Target, UBASH3A-like protein from Toxocara canis (possibly one domain of it): MCAFMHSSVQQGRPGVPKLVPVVTRSFWYRAVRDPDDRSRLVLVMRAGERIDRILGNEWIHTQFGRNGEFKPLDGNLPTRVRWHKDAKLDEDSPLTTLGRHSAVLIARALYKRQIRPSLIVSSPALRAVQTANAIAQFLHTTFVVEEGLCEPGHWYTQGGKFPLPRFLTTKEMKSCHFAVNGN
Starting binder, a nanobody (VHH): QVQLVESGGGLVQAGGSLRLSCAVSGRIDDLFALGWFRQAPGKEREFVAGIGWFTGYTYVADSAKGRFTISRDNAKNSVYLQMDSLKPEDTALYYCAAEDLADFDYYGDEDYVDYWGQGTQVTVSS

In silico complex, binder last:
């Protein structure tokens, strides 16, 4: 889950801008007005399309070679990615190419509407981090990770694992050139 | 598809200036950024400067900072590289390059370039 905070005062627009939810097959977002803070909007969106939802939970076994090299066999898989060596991709699925592209299209829509987030916040899940990163890079800004935005643990325990997946740390994310800020 | 056509190369004396142009046509709504790479004979191609197609944010390689300026003209669908204080070391084939919205990187990595021009020669004499 990714959340964005936008202040109408920072954009120079009079009043509070209204955003219509955009729903696609891959992702959607919803604008939420704080009734007690009339100068702010919070934009909430889901992460983009996940590889494991499209190719199934065993996708790692078909998309990596014998030496652990990523050898994508599907056109909807990214070809220009270096996976962090410590990423647990079977537990923490990355986005498809289409999933990332949808986040970029949202970022372009925000830019054209002159909406400049003052803060971009992501859960630690790789799909959410990639979604936030695509938007942050497009808008020339950074994002922060908030562990409280994590999805409920039971969604990760399919397959008998109960502790949350091993997510990348902020340091590991920075080593992958994600536009993350903070510790 | 996107097509990129460079112009403005030529011969210039050291200390002189040139302005390269890149005309962009085709499916331009799908572009993230345009920029310039250069390749001197016997050397690897290197990033020079880039500009966000929509945002206008610019990024310039350290070797070109203070001497080269990148700009765009959205009405003409063109990107320009103003090269001042030219040195013989700037002699190279200069390529216009574009990155697609589907996959991009602000670090000037040529692996993310989706479209290349044919190149225009810049020769700086002493």
């Amino acid at each position: 889950m990714c959340a964005f905070m936008h202040s109408s005062v920072q954009q120079g627009r009079p009043g509070v801008p209204k955003l219509v939810p955009v729903v696609t097959r891959s992702f959607w977002y919803r604008a939420v007005r704080d009734p007690d803070d009339r100068s702010r909007l919070v934009l909430v969106m889901r992460a983009g399309e996940r590889i494991d939802r499209i190719l199934g939970n065993e996708w790692i076994h078909t998309q990596f070679g014998r030496n652990g090299e990523f050898k994508p066999l599907d056109g909807n898989l990214p070809t220009r990615v270096r996976w962090h060596k410590d990423a647990k991709l079977d537990e923490d699925s990355p986005l498809t190419t289409l999933g990332r592209h949808s986040a970029v299209l949202i970022a372009r829509a925000l830019y054209k509407r002159q909406i400049r987030p003052s803060l971009i916040v992501s859960s630690p899940a790789l799909r959410a981090v990639q979604t936030a990163n695509a938007i942050a890079q497009f808008l020339h800004t950074t994002f922060v990770v908030e562990e409280g935005l994590c999805e409920p643990g039971h969604w990760y325990t399919q397959g008998g694992k109960f502790p949350l997946p091993r997510f990348l740390t902020t340091k590991e994310m920075k080593s992958c050139h994600f536009a993350v800020n903070g510790n | 598809q996107v097509q990129l056509v460079e112009s403005g190369g030529g011969l210039v004396q050291a200390g002189g200036s040139l302005r390269l142009s890149c005309a962009v046509s085709g499916r331009i709504d799908d572009l993230f950024a345009l920029g310039w790479f250069r390749q001197a004979p016997g050397k690897e191609r290197e990033f020079v400067a880039g500009i966000g197609w929509f945002t206008g944010y610019t990024y310039v390689a350290d070797s070109a900072k203070g001497r080269f300026t990148i700009s765009r003209d959205n009405a003409k669908n063109s990107v320009y590289l103003q090269m001042d204080s030219l040195k013989p070391e700037d002699t190279a084939l200069y390529y216009c390059a574009a990155e697609d919205l589907a996959d991009f990187d602000y670090y000037g990595d040529e692996d993310y370039v989706d479209y290349w021009g044919q190149g225009t020669q810049v020769t700086v004499s002493s």

Every structure, contact and binding outcome on this page was computed; nothing was measured. Residues are numbered sequentially along each chain as shown.

The site on the target combined a greasy patch (V104, A134, F138, L139) with basic residues (R80, R82, R100, R108) and polar or aromatic ones (Y111, Q137, H140, H177). In the starting binder, F32 of CDR1 and F54 of CDR2 packed on the target's F138, while T55 and Y57 of CDR2 reached H140. In CDR3, L101 also lay on F138, F104 covered R100 and V104, Y106 met Q137 and H140, and D114 formed a salt bridge with R80.

## Design 1: Y57D and L101E

Both changes replaced a greasy or aromatic side chain with an acid. In the starting binder, Y57 in CDR2 packed on the target's H140, and L101 in CDR3 packed on F138.

The pair was predicted to diminish binding, so the starting binder remained the parent sequence. Neither D57 nor E101 could be placed with confidence. A likely reason is that small or charged groups could not replace the lost packing, though the two effects cannot be separated.

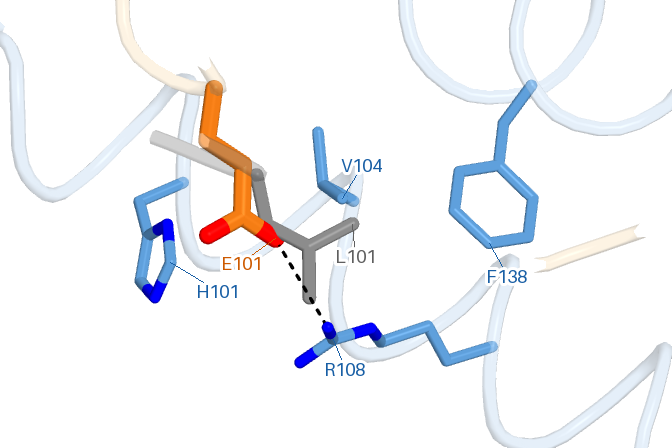
Close-up of L101E near the target's H101, V104, R108 and F138, with the old side chain in gray, the new one in orange and the target in blue. Each close-up shows one of several predicted models, with close polar atoms joined by dashes; the text counts only contacts that most of the models share.

## Design 2: D105G

This change, in the middle of CDR3, removed a whole side chain. D105 had no lasting contact with the target.

Computed binding went up, and D105G was carried into the parent sequence. G105 itself only grazed the target's Q137, but its neighbors moved: the backbone of D103 hydrogen-bonded to R80, Y106 packed on H177 instead of Q137, and D111 formed a salt bridge with R82. Glycine's flexibility may have let the loop settle differently.

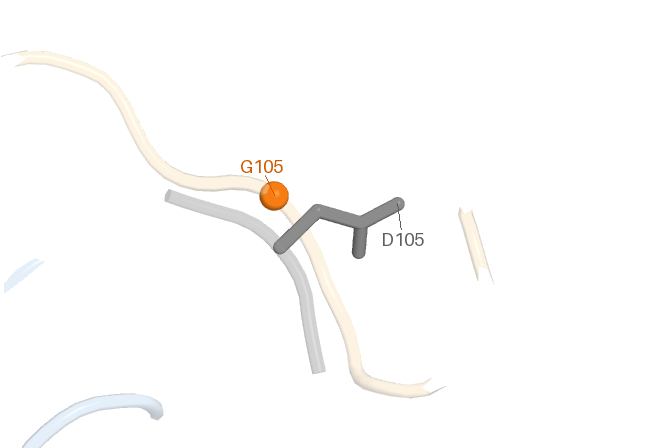
Close-up of D105G, where no target residue is close enough to be drawn.

## Design 3: D111T

In the parent sequence, D111 of CDR3 made a salt bridge with the target's R82 and a backbone hydrogen bond to R80. Threonine is of similar size but carries no charge.

The change was disfavored by the calculation, and D111 stayed. No reliable position emerged for T111. Losing the negative charge opposite R82 probably mattered, since threonine cannot form a salt bridge.

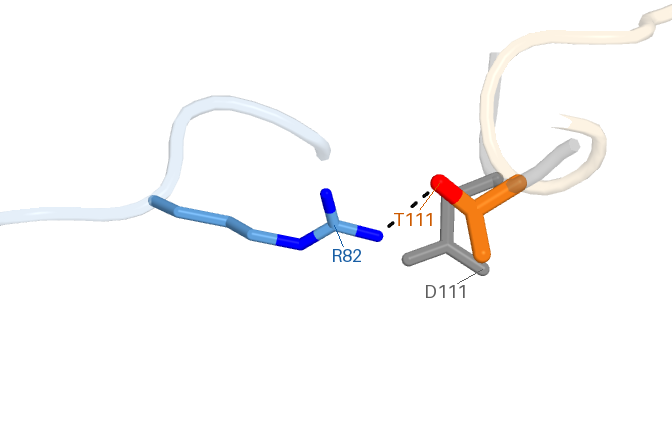
Close-up of D111T beside the target's R82.

## Design 4: T55F and Y57N

These two changes sat close together in CDR2. T55 packed on the target's Y111 and Y57 on H140. One position gained an aromatic ring and the other lost one.

Predicted binding was reduced, and the parent sequence did not change. The model gave no trustworthy placement for F55 or N57. The bulk of phenylalanine may have crowded the site, or asparagine may have packed too weakly; the pair does not show which.

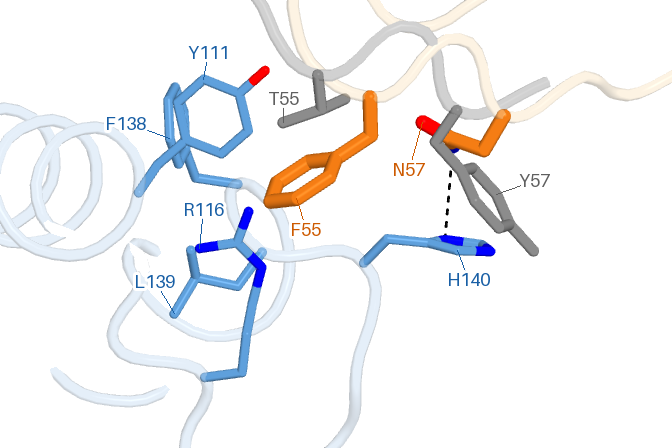
Close-up of T55F and Y57N near the target's Y111, R116, F138, L139 and H140.

## Design 5: Y106F

This change removed a single hydroxyl group from CDR3. Y106 both packed on the target's H177 and hydrogen-bonded to it.

By the model, the variant was less likely to bind, so Y106 was kept. F106 still packed on H177 but had lost the hydrogen bond, and the backbone bond from D111 to R80 disappeared too. The missing hydroxyl is the simplest explanation, because the ring contact survived.

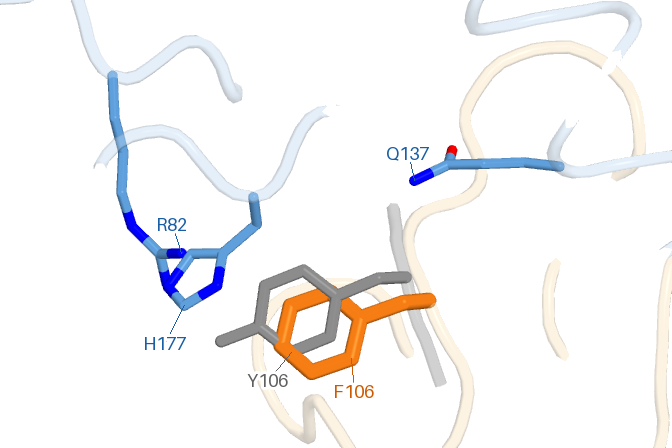
Close-up of Y106F near the target's R82, Q137 and H177.

## Design 6: E99Q and A102L

Both changes were in CDR3. E99 had no lasting contact with the target, and the small A102 only brushed R100 and H101. The first change removed a charge; the second added a greasy side chain.

The pair was predicted to boost binding, and both changes entered the parent sequence. L102 now packed on the target's H101 and V104, with a backbone hydrogen bond to H101, while Q99 still touched nothing steadily. The whole pose shifted: D30 and L31 of CDR1 met R108, but F32 and F54 left F138. Leucine's larger greasy surface suits V104, though the gain belongs to the pair.

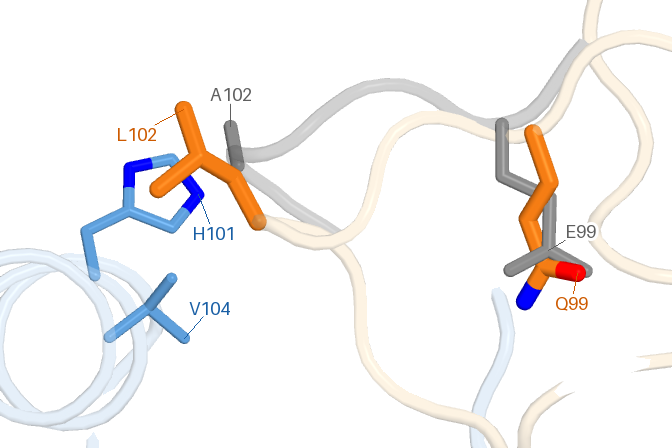
Close-up of A102L and E99Q near the target's H101 and V104.

## Design 7: F32Y and L101I

After the shift, F32 in CDR1 had no steady contact. L101 in CDR3 packed on the target's F138 and made a backbone hydrogen bond to R100. The changes added a hydroxyl to one side chain and altered the branching of the other.

Computed binding went up by a large margin, and both changes were carried forward. Y32 packed on V104 and hydrogen-bonded to Q137, while I101 packed on H101 and V104. F54 returned to F138, although D30 and L31 let go of R108. Tyrosine could offer both a ring and a polar group here, but the two changes were not tested apart.

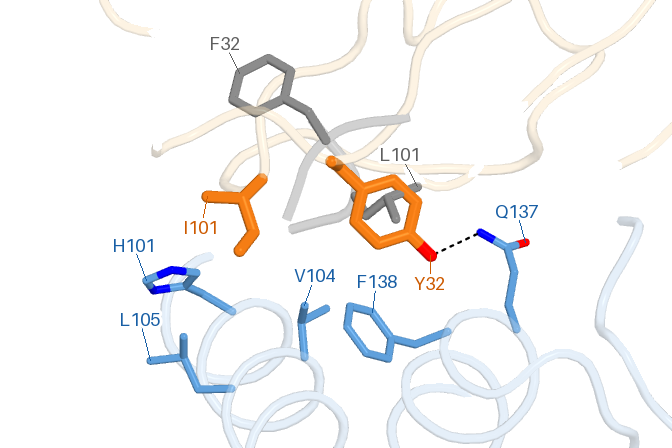
Close-up of L101I and F32Y near the target's H101, V104, L105, Q137 and F138, with the old binder laid onto the new pose.

## Design 8: L102M

L102, by now part of the parent sequence, packed on the target's H101. Methionine is similarly greasy but more flexible.

Predicted binding was essentially unchanged, and leucine was retained. M102 packed on H101 just as leucine had, which fits two greasy side chains of similar size.

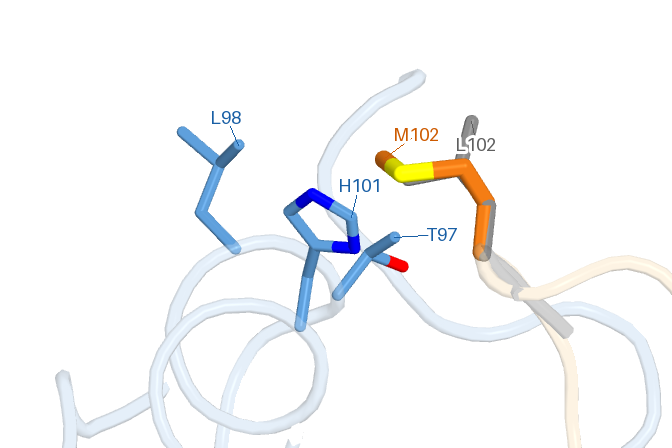
Close-up of L102M near the target's T97, L98 and H101.

## Design 9: D29S and D103Q

D29 in CDR1 had no steady contact, while D103 in CDR3 packed on the target's R80. Both changes removed a negative charge.

The calculation saw no real difference, so the parent sequence kept both aspartates. S29 touched nothing steadily. Q103 still packed on R80 and added hydrogen bonds to the side chain and backbone of T79. These may have offset the loss of a charge near arginine.

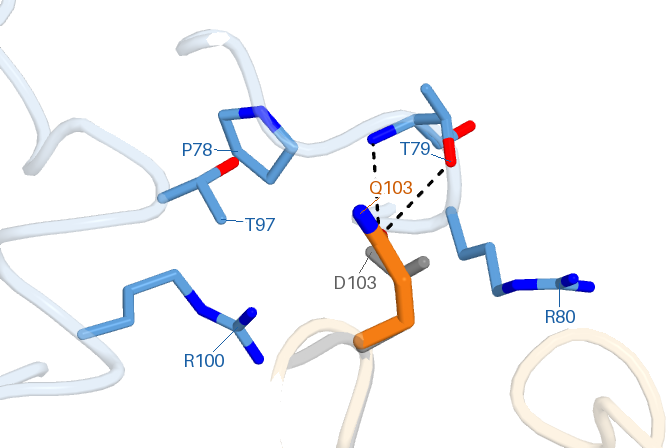
Close-up of D103Q near the target's P78, T79, R80, T97 and R100.

## Design 10: F104D and Y107R

F104 in CDR3 packed on the target's R100, V104 and A134, with a backbone hydrogen bond to R100. Nearby, Y107 packed on Q137. Both aromatic rings were replaced by charged side chains.

The pair was strongly disfavored by the calculation, and neither change was kept. D104 did form a salt bridge with R100, and R107 hydrogen-bonded to the backbone of Q137. However, the contacts with V104 and A134 were gone, as were hydrogen bonds from Y32 to Q137 and Y59 to H140. An acid is probably a poor substitute for a ring against greasy V104 and A134.

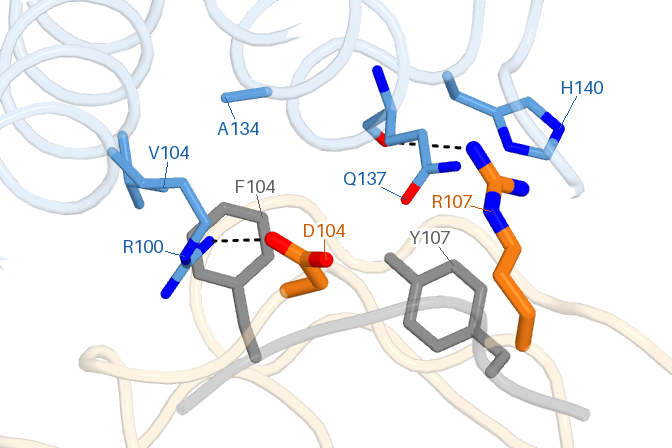
Close-up of F104D and Y107R near the target's R100, V104, A134, Q137 and H140.

## Design 11: L102N and Y107W

L102 packed on the target's H101, and Y107 packed on Q137. The changes put a polar side chain at the first position and a larger ring at the second.

By the model, this version was much less likely to bind, and the parent sequence stood. N102 merely grazed H101. W107 moved to H140, while Y59 of CDR2 lost its contacts with H140 and Q137. Asparagine's weaker packing may have contributed, but tryptophan's share is unknown.

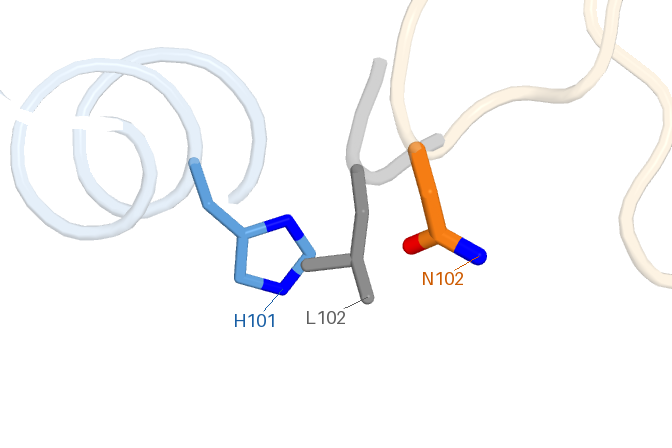
Close-up of L102N beside the target's H101.

## Design 12: F54L and D111E

F54 in CDR2 packed on the target's R108, Y111, K112 and F138. D111 in CDR3 packed on R82 and formed a salt bridge with it. Leucine stays greasy without a ring, and glutamate keeps the charge on a longer side chain.

Predicted binding was sharply reduced, so F54 and D111 remained. Yet L54 touched the same four residues, and E111 kept its salt bridge while gaining a backbone hydrogen bond to R80. Y32 lost V104 and T55 lost F138, but the contacts do not account for so large a drop.

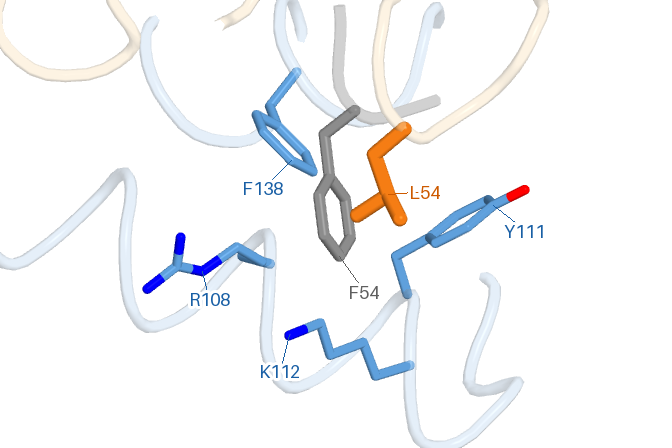
Close-up of F54L near the target's R108, Y111, K112 and F138.

## Design 13: Y32L and T55M

Y32 packed on the target's V104 and hydrogen-bonded to Q137. T55 packed on Y111 and F138, with a backbone hydrogen bond to Y111. Both changes introduced flexible, greasy side chains.

The pair was predicted to diminish binding greatly and was not carried forward. Neither L32 nor M55 had a dependable position. Leucine cannot make tyrosine's hydrogen bond, which may be part of the cause.

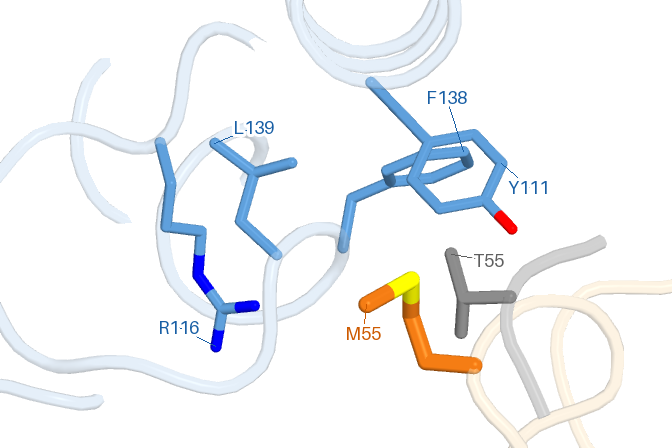
Close-up of T55M near the target's Y111, R116, F138 and L139.

## Design 14: Y32D and F54Y

Y32 again faced V104 and Q137 of the target, and F54 faced R108, Y111, K112 and F138. One change swapped a ring for an acid; the other added a hydroxyl to a ring.

Computed binding went down steeply, leaving the parent sequence as it was. The model could not settle either new side chain. An acid beside greasy V104 is a plausible problem, while the effect of F54Y alone remains unknown.

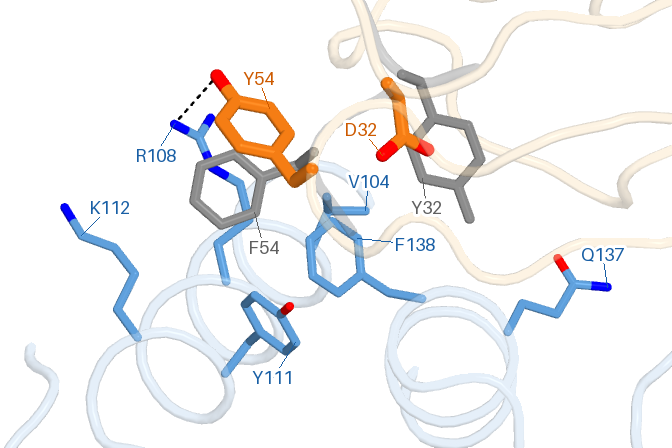
Close-up of F54Y and Y32D near the target's V104, R108, Y111, K112, Q137 and F138.

## Design 15: D111Y and V113F

D111 still held the target's R82 through packing and a salt bridge, and V113 made a backbone hydrogen bond to R80. Both changes brought aromatic rings to the end of CDR3.

Predicted binding was improved, and both changes joined the parent sequence. Y111 packed on R80, V81 and R82, and its side chain hydrogen-bonded to the backbone of V81. F113 only skimmed R80. Tyrosine's broad ring may have compensated for the lost charge, which threonine could not do.

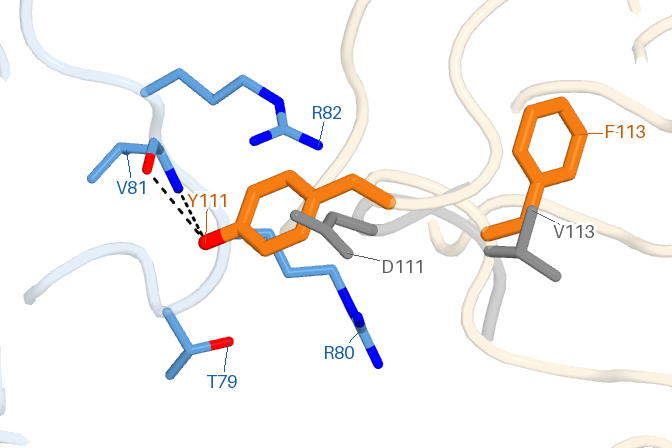
Close-up of D111Y and V113F near the target's T79, R80, V81 and R82.

## Design 16: Y59H and Y106F

Y59 in CDR2 packed on the target's H140 and hydrogen-bonded to it and to the backbone of Q137. Y106 in CDR3 packed on H177.

The pair was less favorable in the calculation, so both tyrosines stayed. H59 had no steady contact, whereas F106 still packed on H177. D103 also lost a hydrogen bond to the backbone of R80. The smaller histidine probably could not replace Y59's contacts.

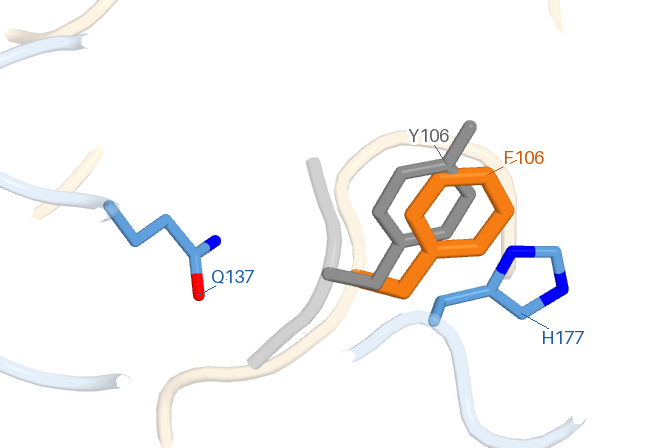
Close-up of Y106F near the target's Q137 and H177.

## The best design

The best design carried D105G, E99Q, A102L, F32Y, L101I, D111Y and V113F, and was predicted to bind far better than the starting binder.

Best binder: QVQLVESGGGLVQAGGSLRLSCAVSGRIDDLYALGWFRQAPGKEREFVAGIGWFTGYTYVADSAKGRFTISRDNAKNSVYLQMDSLKPEDTALYYCAAQDILDFGYYGDEYYFDYWGQGTQVTVSS

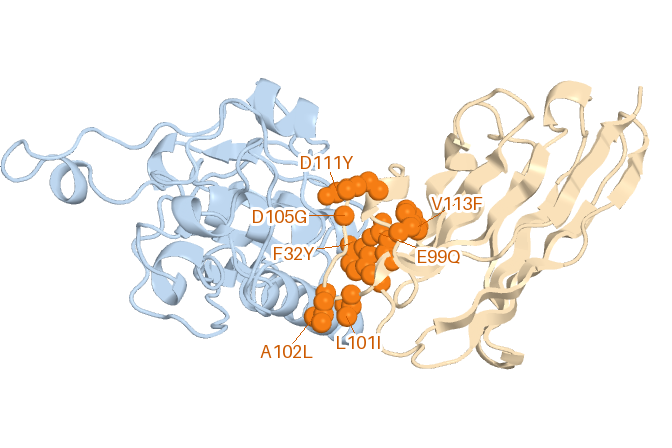
The whole complex, with the target in pale blue, the binder in pale orange and the side chains that differ from the start as orange spheres.

## What this target wants from a binder

The predictions favored a greasy and aromatic core around the target's V104 and F138. Binder position 32 did best as tyrosine, 54 as phenylalanine, 101 as isoleucine and 104 as phenylalanine, though all were tested only in pairs. Position 102 wanted a greasy side chain: leucine and methionine scored alike, while asparagine appeared in a much weaker pair.

Around H140 and H177, tyrosines that can both pack and hydrogen-bond were favored at 57, 59 and 106. Only the loss of the hydroxyl at 106 was tested alone. T55 was best left small, since both larger replacements came in weaker pairs.

Near R80 and R82, acids at 109 and 114 supplied salt bridges in the best design. Position 111 accepted aspartate, and did better as tyrosine alongside V113F; threonine was worse. At 103, glutamine served about as well as aspartate. Glycine at 105 helped on its own, apparently through the loop rather than direct contact.

The changes to avoid, by these predictions, are acids in the greasy core and the loss of contact-making tyrosines. A new salt bridge, as at D104, did not ensure a better result.